The target is a type II toxin-antitoxin system YafQ family toxin: MTYTVHTTSKFERDIKRCKKRHLDINLLLETVEILKNTGSLPSQYHPHKLSGKYAGLWECHIQGDWLLIWSQDDTELILLFTDIGTHSDLF

The starting minibinder is: QLSEFARIAIERFQRFEVGRQVYASNSSTVNRFFNENGPRLLAEADPDDDDDFELKVIIGLIQFQ

All structures and binding effects described here are predicted by computation, and none has been measured.

The first variant changes binder Glu17 to Pro, Gln21 to Arg, Val22 to Ala and Leu55 to Gln. On helix 2, Glu17 has no steady contact, Gln21 makes a backbone hydrogen bond with target Asn26, and Val22 rests on target Ile25. Leu55, on helix 3, meets target Ile15. The binder with these mutations is predicted to roughly match the start, which remains the working design. Arg21 pairs with target Asp24 and Gln55 bonds to the backbone of target Glu12, perhaps offsetting lost packing and lost hydrogen bonds to target Asn26.

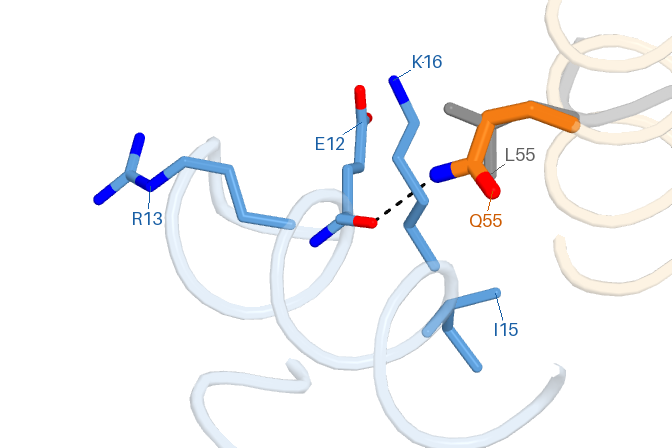
Leu55 to Gln, with the old side chain gray, the new one orange, and target Glu12, Arg13, Ile15 and Lys16 blue. These views use one predicted model apiece and draw its polar contacts as dashes; the text goes by what most predictions agree on, which may be fewer bonds.

On helix 3, Ile59 to Thr alters a residue lying against target Phe11, Glu12 and Ile15, while Leu61 to Tyr enlarges one that grazes target Leu29. Modelling the pair suggests poorer binding. Tyr61 settles against target Leu29, but Thr59 keeps only target Glu12, and helix 2 loses contacts with target Ile25 and Asn26. Reduced hydrophobic cover may contribute.

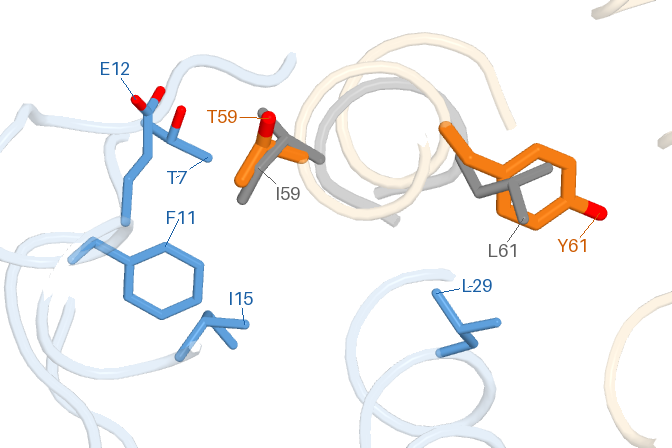
Ile59 to Thr and Leu61 to Tyr, near target Phe11, Glu12, Ile15 and Leu29.

Gln21 to Tyr and Phe64 to Gly replace residues that form backbone hydrogen bonds with target Asn26 and Lys36, respectively. Binding is expected to decrease relative to the working design. Tyr21 leans on target Asn26, but both bonds disappear. Glycine may loosen the binder's tail, which would fit the neighboring Gln63 slipping off target Val5.

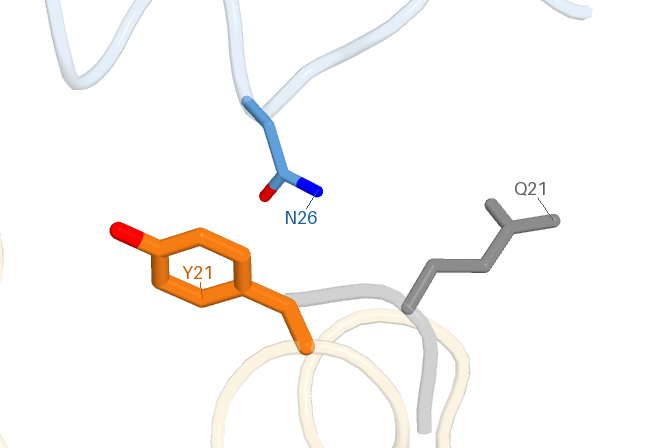
Gln21 to Tyr beside target Asn26.

The next variant combines Ser25 to Arg, Asp51 to Glu, Leu55 to Gln and Gln63 to Lys. Ser25 hydrogen-bonds to target Asn26, Asp51 has no steady partner, Leu55 touches target Ile15, and Gln63 meets target Val5 and bonds to target Thr7. The calculations indicate that this set favors complex formation, and it becomes the working design. Gln55 lies along target Lys16 and hydrogen-bonds to target Lys19 and the backbone of target Glu12. Arg25 rests on target Asn26, Glu51 brushes target Lys19, and Lys63 covers target Val5 and Thr7. An amide that both donates and accepts hydrogen bonds plausibly suits the charged surroundings of position 55, though its contribution is not isolated.

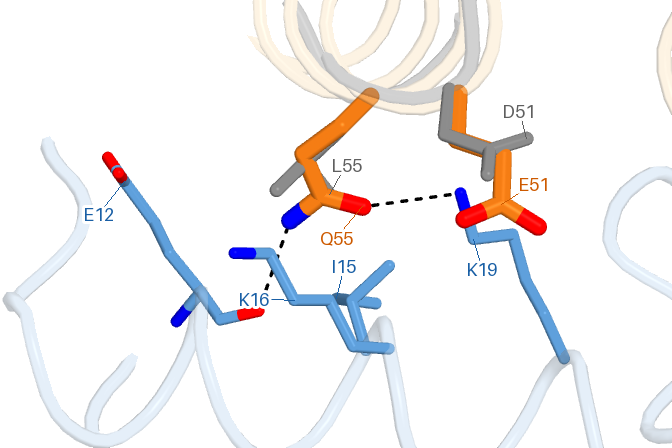
Leu55 to Gln and Asp51 to Glu, with target Glu12, Ile15, Lys16 and Lys19.

Asn26 to His, Gln55 to Trp, Ile59 to Asn and Ile62 to Thr come together. Binder Asn26 bonds to target Asn26, Gln55 links target Glu12 and Lys19, Ile59 touches target Glu12, and Ile62 sits on target Phe11 and Val32. This variant is predicted to bind far less strongly. His26 and Asn59 keep their partners, but Trp55 lies on target Lys16 and Lys19 without hydrogen bonds, and Thr62 only skims the hydrophobic patch. Threonine is probably too small and polar for that site.

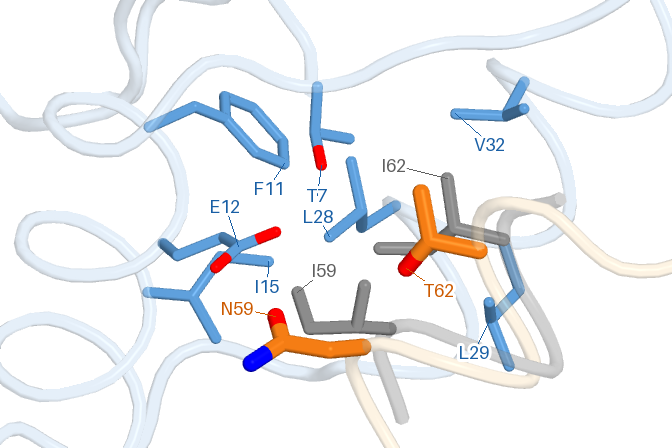
Ile62 to Thr and Ile59 to Asn, with target residues including Phe11, Glu12, Leu28 and Val32.

Another variant carries Val22 to Asp, Arg25 to Phe, Glu54 to Asp and Ile58 to Phe. Val22 covers target Ile25 and Leu29, Arg25 meets target Asn26, and target Lys19 has a salt bridge with Glu54 and packing from Ile58. This binder is predicted to underperform the working design by a wide margin. Asp54 keeps the bridge and Phe58 reaches target Ile15, Lys19, Ile25 and Leu28, yet positions 22 and 25 disengage and the bonds to target Asn26 vanish. A charge facing hydrophobic residues, or the bulky ring at 58, may displace helix 2.

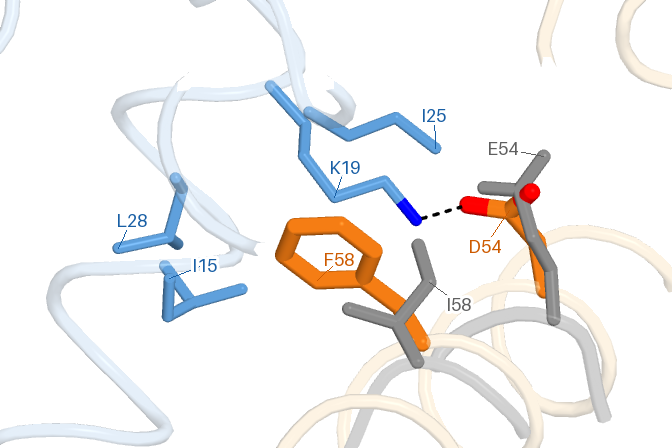
Ile58 to Phe and Glu54 to Asp, with target Ile15, Lys19, Ile25 and Leu28.

Val22 to Tyr, Ile59 to His, Lys63 to Leu and Gln65 to Asp follow. Val22 contacts target Ile25 and Leu29, Ile59 target Glu12, and Lys63 target Val5 and Thr7, while Gln65 grazes target Thr2 and Lys36. Modelling suggests much poorer binding. The binder cannot be placed reliably on the target, so no contacts are available to explain the loss.

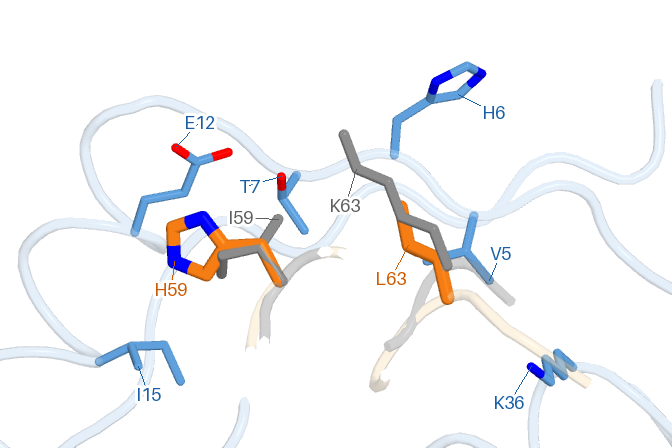
Ile59 to His and Lys63 to Leu, laid onto the earlier design's pose near target Val5, Thr7, Glu12 and Ile15.

Glu54 to Pro and Gln55 to Met replace the polar partners of target Lys19. With them come Leu61 to Gln, at a light contact with target Leu29, and Phe64 to Tyr, at the backbone bond with target Lys36. Binding is expected to fall sharply. Again no trustworthy arrangement emerges, and any disruption of helix 3 by proline remains conjecture.

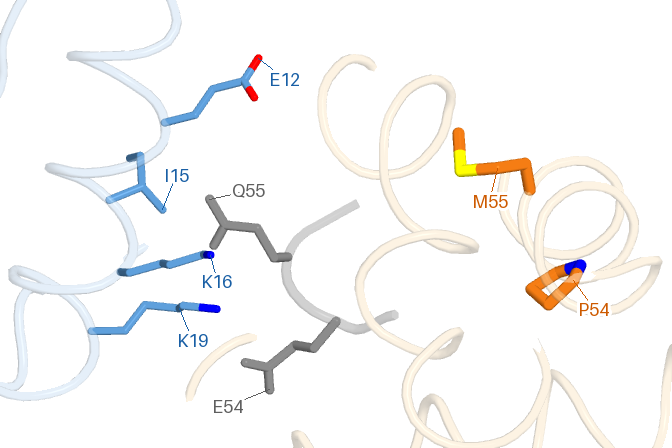
Gln55 to Met and Glu54 to Pro, laid onto the earlier design's pose near target Glu12, Ile15, Lys16 and Lys19.

Glu54 to Leu and Ile58 to Thr alter the salt bridge to target Lys19 and the packing beside it. The calculations indicate that the pair strongly disfavors complex formation. Leu54 still touches the lysine, and Thr58 meets target Ile25 instead. Losing the charge pair is a likely cost, although added polarity at 58 may share the blame.

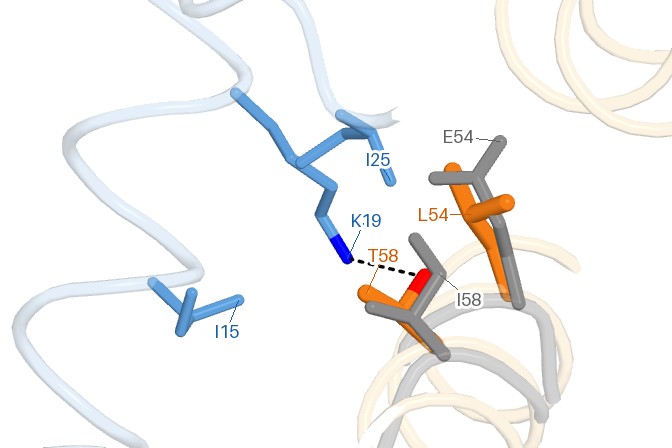
Ile58 to Thr and Glu54 to Leu, with target Ile15, Lys19 and Ile25.

Ser27 to Glu and Ser28 to Glu change helix 2 residues with no lasting target contact. The variant is predicted to bind more strongly and becomes the working design. Neither glutamate engages the target, so contacts do not explain the gain. Glutamate favors helices more than serine does and might steady this segment.

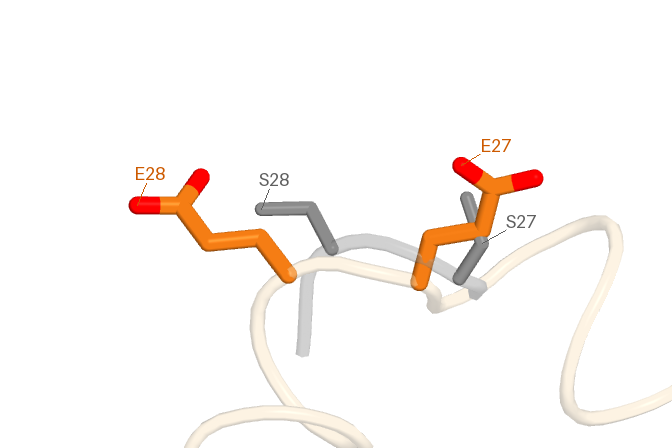
Ser27 to Glu and Ser28 to Glu, with no target residue near enough to draw.

Gln21 to Leu acts at the backbone bond with target Asn26, and Glu54 to Lys reverses the charge paired with target Lys19. In the prediction, this binder falls far short of the working design. Leu21 hardly reaches target Asn26, and Val22 leaves target Ile25. Lys54 lies against target Lys19, which now pairs with binder Glu51. That substitute bridge apparently cannot offset adjacent positive charges and a loosened helix 2.

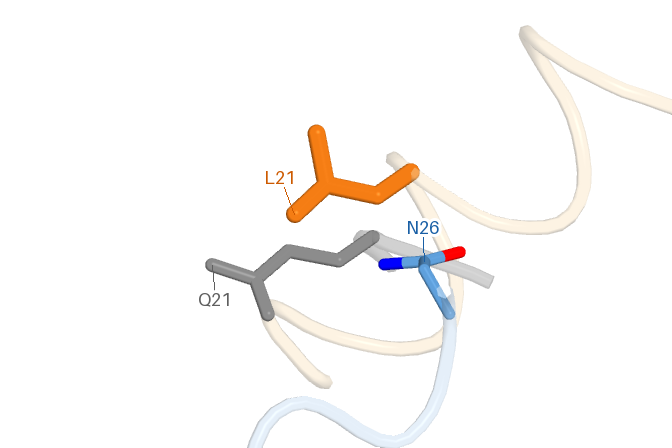
Gln21 to Leu beside target Asn26.

Ile10 to Val and Pro47 to Glu, both away from the interface, accompany Glu51 to Asp and Gln55 to Leu. Glu51 brushes target Lys19, while Gln55 bonds to it and to target Glu12. Modelling suggests much weaker binding. Leu55 sits against target Ile15 and Lys16, and the other mutated sites gain no contacts. The missing amide hydrogen bonds are the most visible candidate cause.

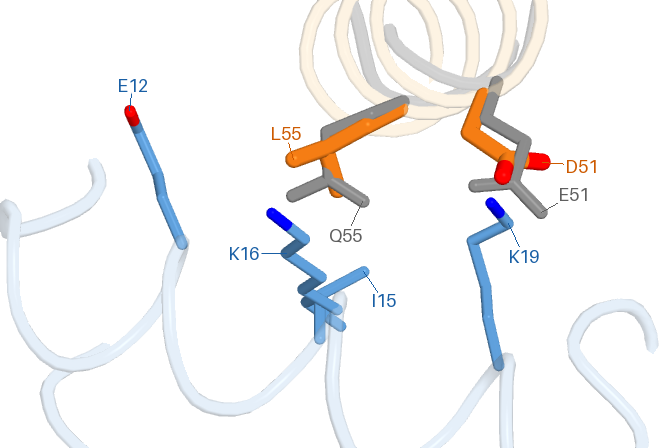
Gln55 to Leu and Glu51 to Asp, with target Glu12, Ile15, Lys16 and Lys19.

Binder Asn26 to Arg replaces a hydrogen-bond partner of target Asn26, and Ile59 to Phe enlarges a residue resting on target Glu12 and Ile15. Binding is expected to drop steeply. Arg26 bonds to target Asn26, touches target Leu29 and forms a salt bridge with target Glu33, while Phe59 keeps the same neighbors. However, Gln55 loses its bond to target Glu12 and Ile62 leaves target Phe11. The larger side chains may unseat helix 3, outweighing the new contacts.

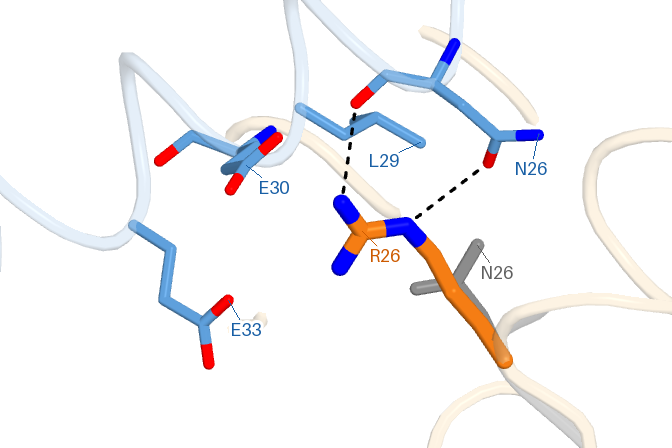
Binder Asn26 to Arg, with target Asn26, Leu29, Glu30 and Glu33.

Ile8 to Glu, in helix 1, and Phe16 to Thr, in the following loop, replace hydrophobic residues without steady target partners. The calculations indicate that they favor complex formation, and both enter the working design. Neither new residue engages the target, but Ile62 gains packing against target Phe81. The benefit is presumably indirect, perhaps a subtle change in how the helices sit.

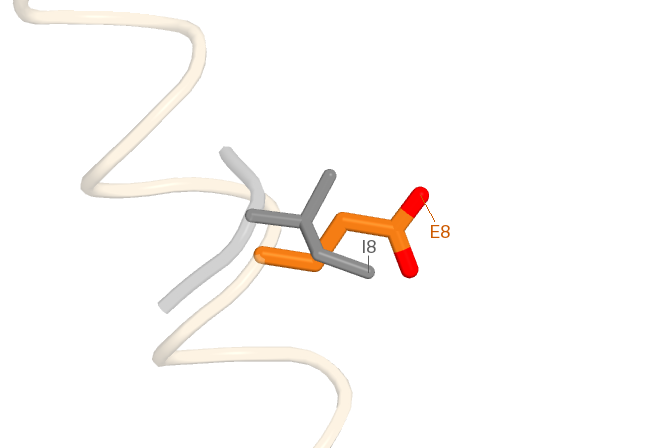
Ile8 to Glu, with no target residue near enough to draw.

Gln55 to Leu returns, now with Leu61 to Val. Gln55 spans target Glu12, Lys16 and Lys19, whereas Leu61 only skims target Leu29 and Lys36. The variant is predicted to bind less strongly. Leu55 meets target Ile15 and Lys16, and Val61 and Gln65 engage target Leu29, but Ile62 loses target Phe11 and Phe81. The new contacts seem a poor exchange for that packing and the glutamine's hydrogen bonds.

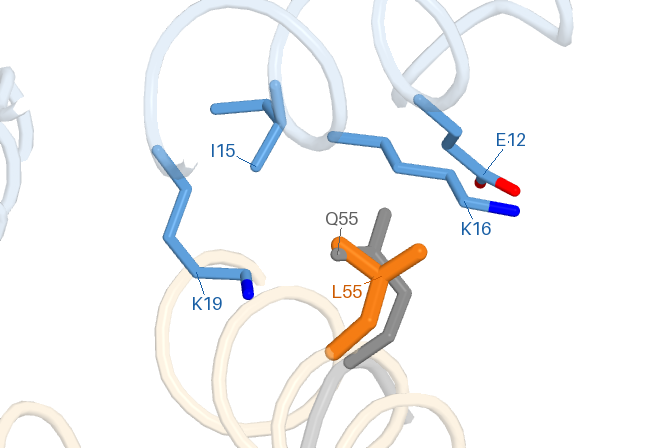
Gln55 to Leu, with target Glu12, Ile15, Lys16 and Lys19.

Val18 to Phe and Ile58 to Gly change residues that both cover target Ile25, with Val18 also meeting target Lys19. This binder is predicted to underperform the working design severely. Phe18 keeps both partners, but Gly58 has none, and Gln21 and Val22 lose their hold even as Arg25 pairs with target Asp24. Glycine likely leaves a gap and weakens helix 3, while the ring may shift helix 2.

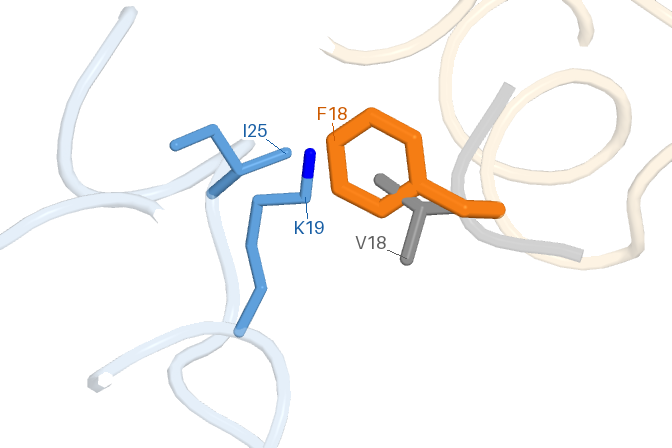
Val18 to Phe, with target Lys19 and Ile25.

Gln55 to Met removes the amide bonded to target Glu12 and Lys19, and Ile58 to Val shortens a side chain on target Ile25. Modelling suggests poorer binding. Val58 keeps its partner, Met55 spreads over target Ile15, Lys16 and Lys19, and Ile62 loses target Phe81. Once more, nonpolar contact at 55 appears not to replace hydrogen bonding.

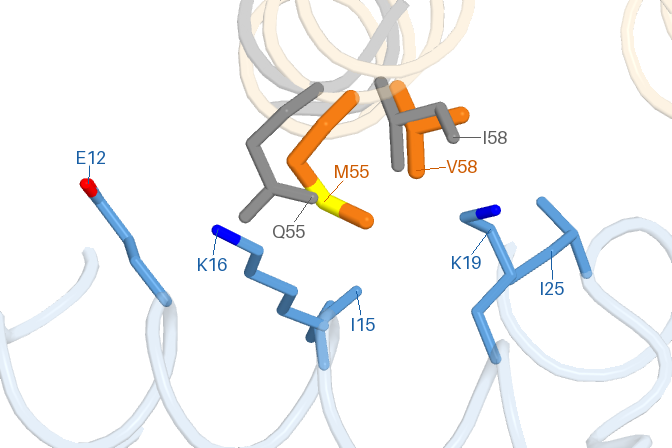
Gln55 to Met and Ile58 to Val, with target Glu12, Ile15, Lys16, Lys19 and Ile25.

Arg25 to Ala trims a residue resting on target Asn26, and Gln65 to Tyr changes the terminal residue, which grazes target Thr2 and Tyr3. Binding is expected to decrease. Tyr65 lies on target Leu29 and Glu33 and makes a backbone bond with target Lys36. Ala25 scarcely reaches target Asn26, Val18 loses target Ile25, and Val22 loses target Leu29, so the tail may gain its contacts at the expense of helix 2.

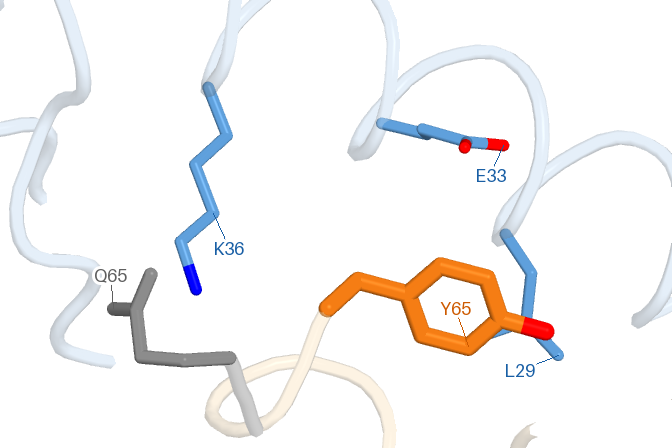
Gln65 to Tyr, with the old binder laid onto the new pose near target Leu29, Glu33 and Lys36.

The best design, predicted to bind far better than the start and with a confidently modelled interface, is: QLSEFAREAIERFQRTEVGRQVYARNEETVNRFFNENGPRLLAEADPDDDEDFEQKVIIGLIKFQ

It carries Ile8 to Glu, Phe16 to Thr, Ser25 to Arg, Ser27 to Glu, Ser28 to Glu, Asp51 to Glu, Leu55 to Gln and Gln63 to Lys.

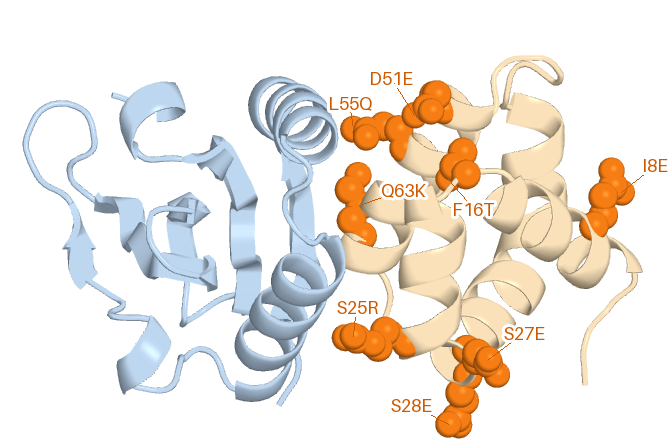
The final complex, with the target pale blue, the binder pale orange, and side chains that differ from the start as orange spheres.

The predictions favor medium-sized aliphatic side chains at the center of the interface: binder Val18, Val22 and Ile58 around target Ile25, Ile59 beside target Glu12, and Ile62 on target Phe11, Val32 and Phe81. At the edges they favor polar partners, with an acid at 54 and glutamine at 55 for target Lys19, and binder Gln21, Arg25 and Asn26 around target Asn26. Lys63 covers target Val5 and Thr7, and Phe64 holds a backbone bond with target Lys36. Away from the interface, they favor glutamates at 27 and 28 and the polar pair at 8 and 16.

The predictions argue against making the central residues polar, tiny or aromatic, removing the negative charge at 54, or making 55 hydrophobic. Because mutations always come in groups, each preference is an inference. New peripheral contacts repeatedly fail to improve predicted binding when the existing packing of helix 2 or helix 3 gives way.